# A helical minibinder on a glycoside hydrolase domain

The starting design was a 78-residue minibinder that laid two helices against a bacterial glycoside hydrolase family 57 N-terminal domain-containing protein.

Target: MKYLIHVEKIWNDVVWQNLLEFIRKQKKNCHLFLMAPQYEYQKAVLGYRGTKQELERVLKQRYKRLKVLKTEYNFKVGIHIHFCLWPEELVKEEKKRIFDKYQKWISGFFDIKSIAFGWFKLDGYLIYLCLNKSLEIKHYDFFAVNLHDYDLPISKLKIMENFLKDNLRILLR

Starting binder: SRRRIKREIRRLKRKLAALAEEGFAIARRYSRAEKRPPGDEVQRELDRLWGEFQPVADEILDVVGALIIEREKLRASQ

The predicted pose of the binder on its target:
Amino acid sequence: MKYLIHVEKIWNDVVWQNLLEFIRKQKKNCHLFLMAPQYEYQKAVLGYRGTKQELERVLKQRYKRLKVLKTEYNFKVGIHIHFCLWPEELVKEEKKRIFDKYQKWISGFFDIKSIAFGWFKLDGYLIYLCLNKSLEIKHYDFFAVNLHDYDLPISKLKIMENFLKDNLRILLR
Amino acid sequence: SRRRIKREIRRLKRKLAALAEEGFAIARRYSRAEKRPPGDEVQRELDRLWGEFQPVADEILDVVGALIIEREKLRASQ
């Protein structure tokens, strides 16, 4: 079983320690999709209460640690980007600006070849942007399950439930 | 050809719904077994149910991939 892990909340110490324990056990079976410091999303959706500068500092520190661990555990790394915090559709220029900003930020730590977008949102323009950067979109993969860092530690029951919910979203309008 | 694509999407949606029912049934049995007193028999049942879930999950991913492709064909045929 491969684990596609959306890393969104490792500024929280408990979530961070749980992720470290999981990747130590699962090693090369993990593929971590790392979120840049997306302050508005972190604050509004994930309950971040610190400053934007502190968020950036903590994530830099922890992504440097993951870089060291990657050489030992041989897990894979990709980018995780959320475009939508609001019901309004972003224009192409804003999508490109956000994409370029966060792709560049994460690429400062890792040689990135894959991406997973928040809530599995896709359109033709996002596919175009990924092709231009040679990024493989990894929302779905064979023999894999999607998890969030804050789901850890996770039971097999919860893995089954998350897998079913995430993949049934394609039935929605 | 749009009619054929729409028919295939409906077929894939039905298949996905049936696989999801199977997956949820396995998850419910796992949940009930997990509440029993620990022991070798319970652990074997949990391992068996986890093993049963894997091929269902694989088929779900195949159907989801096919749905994405067929929806893109439909969109491009406009």

Both helices rested on a largely hydrophobic target helix running through Met160, Phe163, Leu164 and Leu171. The binder's second helix also reached a target loop bearing Tyr140, Phe142 and Phe143. Below, residues numbered 140 and up belong to the target, as does Met1; all others are the binder's.

All structures and effects on binding here were computed, and none was tested experimentally. Each mutant was built on the incumbent, the best design so far, and compared with it.

## The middle of the second helix

F53L+A57V+I60Q was predicted to bind far worse than the starting design. All three original residues had touched the target's Phe163, with Phe53 also covering Met160 and Leu164. The mutant had no reliable pose, so its contacts could not be read. Disturbing this hydrophobic cluster probably mattered, but no single swap could be blamed.

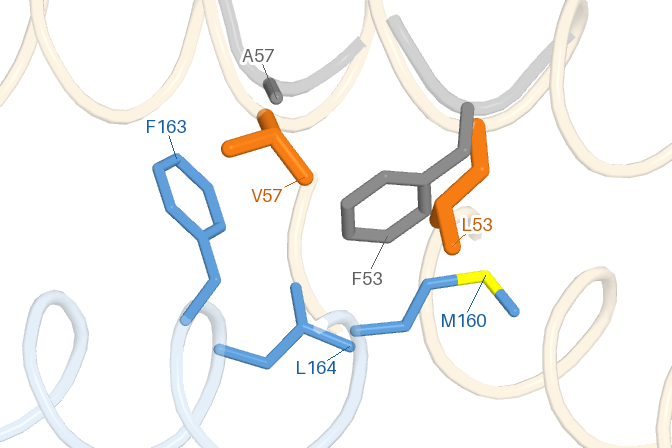
F53L and A57V overlaid on the earlier pose near Met160, Phe163 and Leu164, with old side chains gray, new ones orange and target residues blue. These views use one predicted model apiece and draw its polar contacts as dashes; the text goes by what most predictions agree on, which may be fewer bonds.

## Along the first helix

K13E was likely neutral for binding, according to the model. Glutamate leaned on Leu171 as lysine had, although Leu61 lost touch with Phe142 elsewhere. The contact presumably relied on the side chain's carbon stem more than its charge.

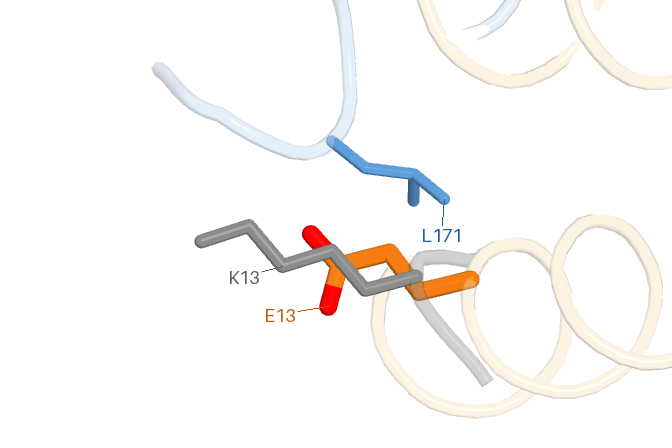
K13E beside the target's Leu171.

With G23A built in, the target was expected to find an essentially unchanged partner. The added methyl turned a glancing touch on Leu164 into real packing. Ala27 also reached Met160, and Lys13 hydrogen-bonded to the Arg173 backbone, yet these gains brought no clear advantage.

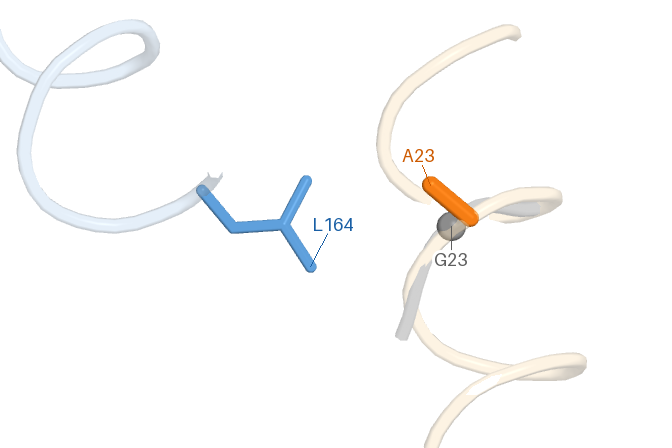
G23A beside the target's Leu164.

A27F+Y30F+E34D produced about the same predicted binding. Where alanine had only brushed the target, Phe27 spread across Leu157, Met160, Glu161 and Leu164. Phe30 kept tyrosine's contacts, and Asp34 stayed as peripheral as glutamate. Covering more surface was not enough, and the starting design remained the incumbent.

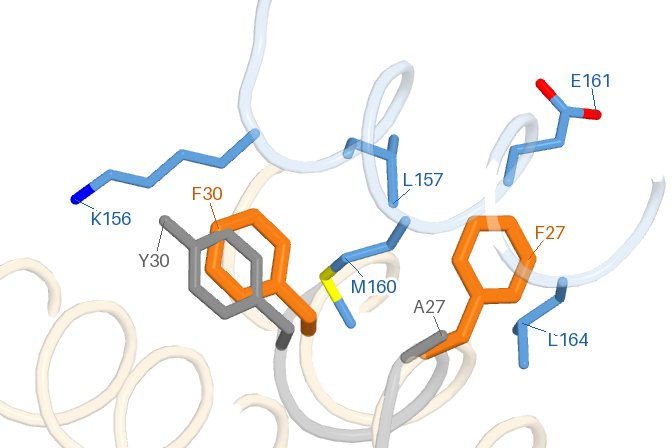
A27F and Y30F against the target's Lys156, Leu157, Met160, Glu161 and Leu164.

## The aromatic loop and the interface rim

Per the model, K13W+E34Y+L61Y probably impaired recognition of the target. Trp13 still met Leu171, while Tyr34 found no lasting partner. Tyr61 lay on Phe142 and Phe143, giving up leucine's contact with Phe163. Farther along, Leu67 and Arg71 both let go of Ile170. A bulky ring at 61 may have shifted the helix, though the swaps were not separated.

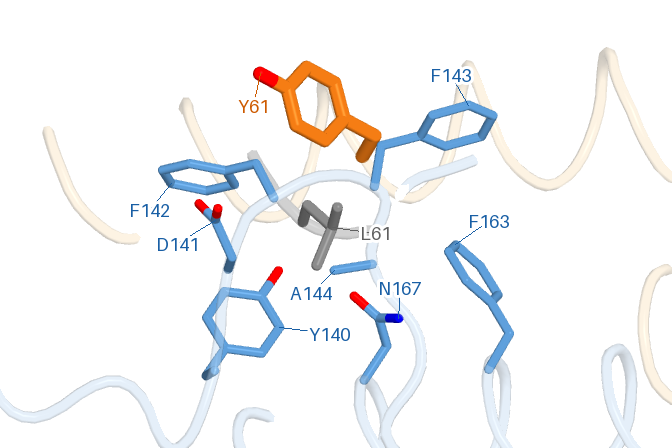
L61Y near the target's Tyr140-to-Ala144 loop, Phe163 and Asn167.

The computed outcome of L61S was an improvement, and it became the incumbent. Leucine had sat against Phe142 and Phe163, whereas serine touched Phe143. A small polar side chain may have let the helix settle more comfortably beside the loop.

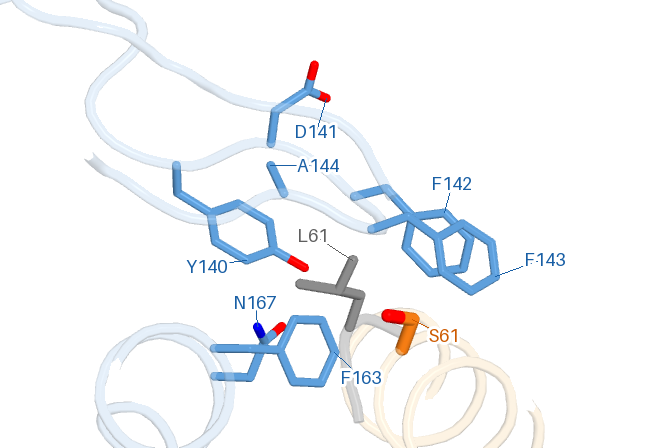
L61S near the target's Tyr140-to-Ala144 loop, Phe163 and Asn167.

S31R+D62A+G65A also came out ahead in the prediction, and all three swaps were kept. Arg31 retained serine's contact with Leu157 and added a salt bridge to Glu161. Ala62 lost aspartate's faint touch on the loop, while Ala65 settled against Phe142, which glycine had only grazed. Charge pairing, packing and alanine's preference for helices could each have contributed.

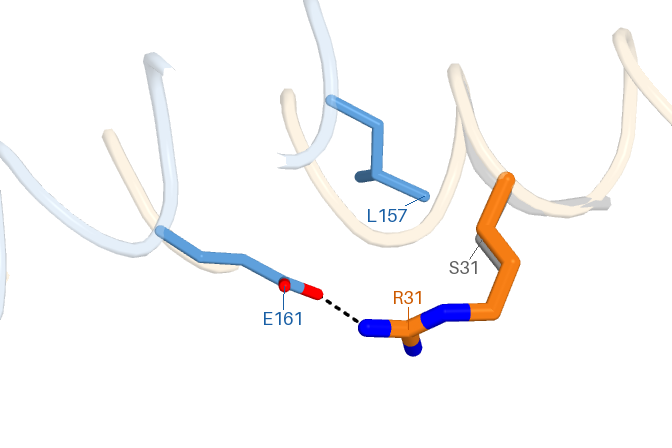
S31R with the target's Leu157 and Glu161.

## Between the target's helix and loop

Relative to this incumbent, E34K+F53Q+A57S was likely to be highly detrimental to binding. The binder adopted a different pose. Gln53 left phenylalanine's patch of Met160, Phe163 and Leu164 for Phe143. Ser57 traded packing on Phe143 and Phe163 for a hydrogen bond to the Tyr140 backbone, and Lys34 merely brushed Met1. Polar residues at 53 and 57 plausibly could not anchor the original pose.

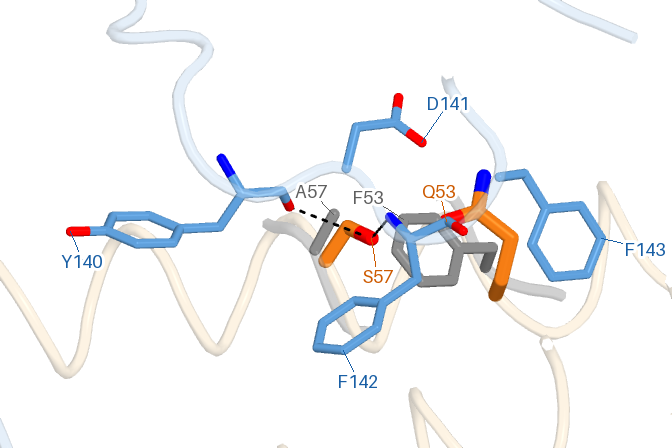
F53Q and A57S by the target's Tyr140, Asp141, Phe142 and Phe143, with the old binder overlaid on the new pose.

Reverting with S61L was expected to give the target a looser partner. In the incumbent, Ser61 touched Phe142 and Phe143 and hydrogen-bonded to the Phe143 backbone. Leucine regained Phe163 but could not make that bond, which supported the idea that a small hydroxyl-bearing residue suited this spot.

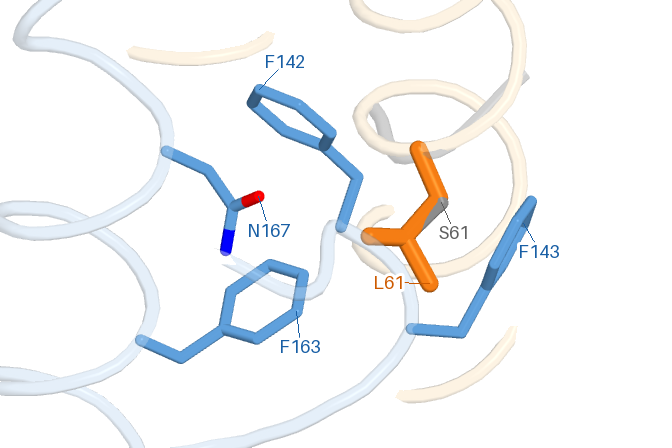
S61L among the target's Phe142, Phe143, Phe163 and Asn167.

D58N yielded tighter predicted binding and was carried forward. Asparagine rested on Phe143 just as aspartate had. Elsewhere, Ala27 picked up Met160 and Ile68 moved from Phe142 to Tyr140, while Ala65 lost Phe142. The contacts offered no clear explanation, though a neutral amide may be easier than a charge to shelter against an aromatic ring.

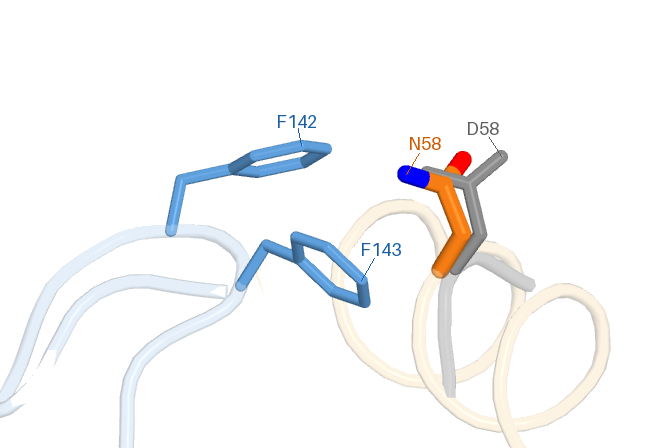
D58N beside the target's Phe142 and Phe143.

## The patch around Met160

In the model, Y30F probably left recognition intact, and it was not adopted. Phenylalanine covered Lys156, Leu157 and Met160 as tyrosine had, suggesting that the hydroxyl added little.

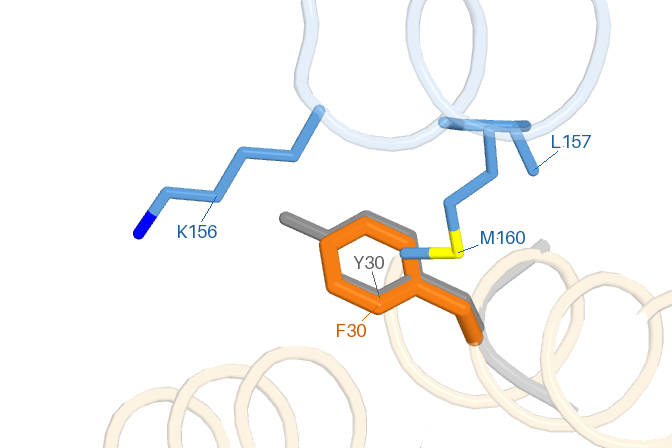
Y30F against the target's Lys156, Leu157 and Met160.

The predicted result of W50E was a loss. Tryptophan had spanned Lys156, Ile159 and Met160. Glutamate formed a salt bridge with Lys156 but no longer reached Ile159, and Leu16, Ala27 and Tyr30 each lost a contact. An exposed charge pair apparently could not replace the broad nonpolar ring.

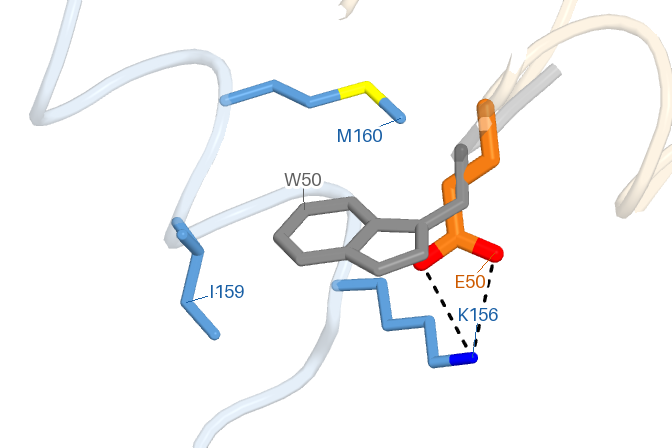
W50E with the target's Lys156, Ile159 and Met160.

## Around Phe163, Leu164 and Asn167

A27M+I60Y+V64Y compared far worse with the incumbent in modeled binding. Met27 covered more of the target helix than alanine, and Tyr60 added Leu171 and a hydrogen bond to the Asn167 backbone. Tyr64 gave up valine's Tyr140 and Asn167 contacts while gaining Phe142. Meanwhile, Lys13 lost Leu171, and Leu16 and Ala20 lost Leu168. The larger residues may together have levered the first helix away.

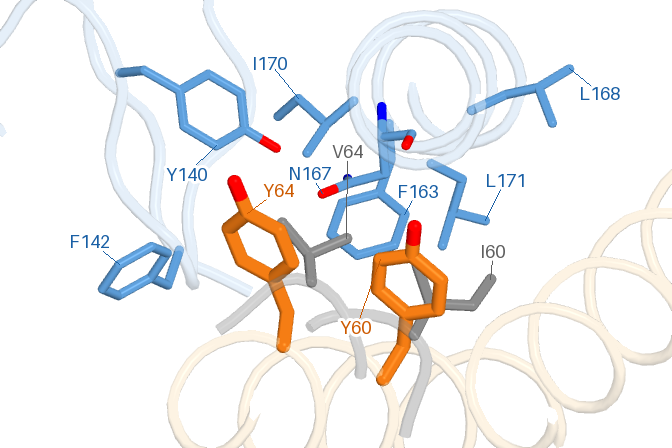
I60Y and V64Y near the target's Tyr140, Phe142, Phe163, Asn167, Ile170 and Leu171.

F24K appeared neutral for predicted binding and was not kept. Phenylalanine had pressed on Leu164 and Leu168, which lysine only skimmed. The lost packing cost surprisingly little, perhaps because Phe53 and its neighbors held the interface together.

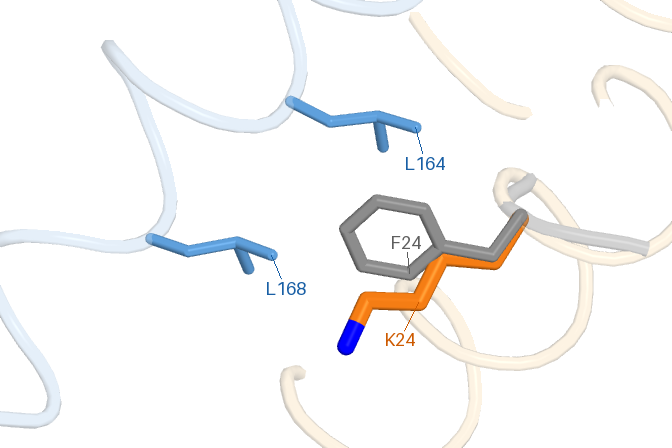
F24K beside the target's Leu164 and Leu168.

Carrying A57Y, the binder was expected to be a much looser partner. Alanine had nestled against Phe143 and Phe163. Tyrosine kept Phe163 but reached Ala144 and Val145, hydrogen-bonding to the Ala144 backbone, while Leu16, Ala27 and Ser61 each lost a contact. The ring was probably too large to fit without displacing the binder.

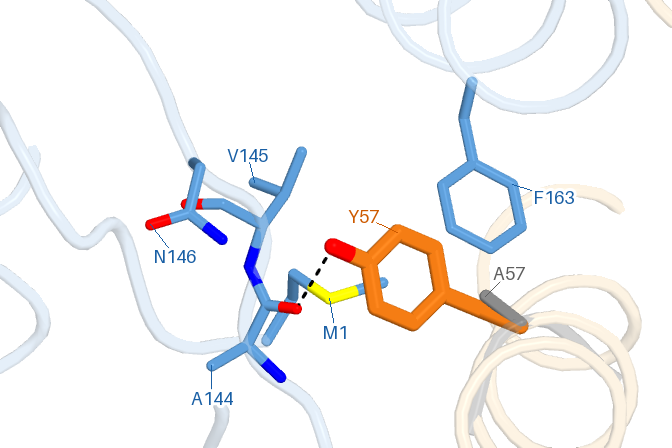
A57Y near the target's Met1, Ala144, Val145, Asn146 and Phe163, with the old binder overlaid on the new pose.

## What this target wants

The best design carried S31R+D58N+L61S+D62A+G65A. It had a confidently modeled interface and was predicted to bind far better than the start.

Final binder: SRRRIKREIRRLKRKLAALAEEGFAIARRYRRAEKRPPGDEVQRELDRLWGEFQPVANEISAVVAALIIEREKLRASQ

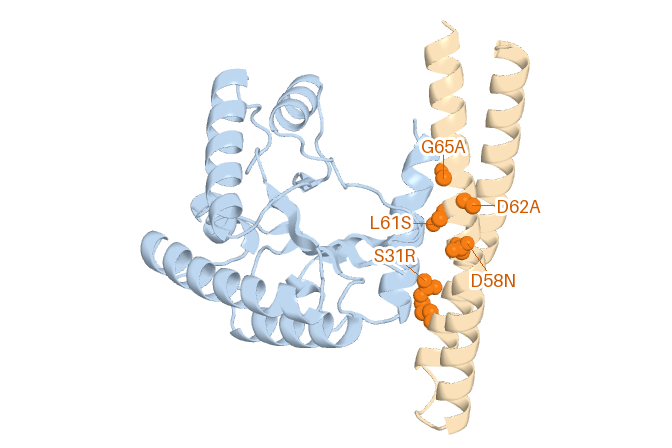
The final complex, with the target pale blue, the binder pale orange and side chains that differ from the start as orange spheres.

The predictions favored a hydrophobic core on the binder's second helix: Trp50 over Ile159 and Met160, Phe53 over Met160, Phe163 and Leu164, and a small alanine at 57. Ile60 and Val64 continued that surface. Like Phe53, they were changed only in combinations, so their individual importance remained uncertain.

Beside the aromatic loop, the predictions preferred compact, uncharged residues: asparagine at 58 and a serine at 61 able to bond to the target's backbone. Arg31, paired with Glu161, helped as part of a package with Ala62 and Ala65. The first helix was more forgiving, tolerating single swaps at 13, 23, 24 and 30.

The modeled results argued against a negative charge at 50, polar replacements in the core, and bulky side chains at 57, 61, or 60 and 64 together. Extra contacts were worth little when they cost the binder its fit elsewhere.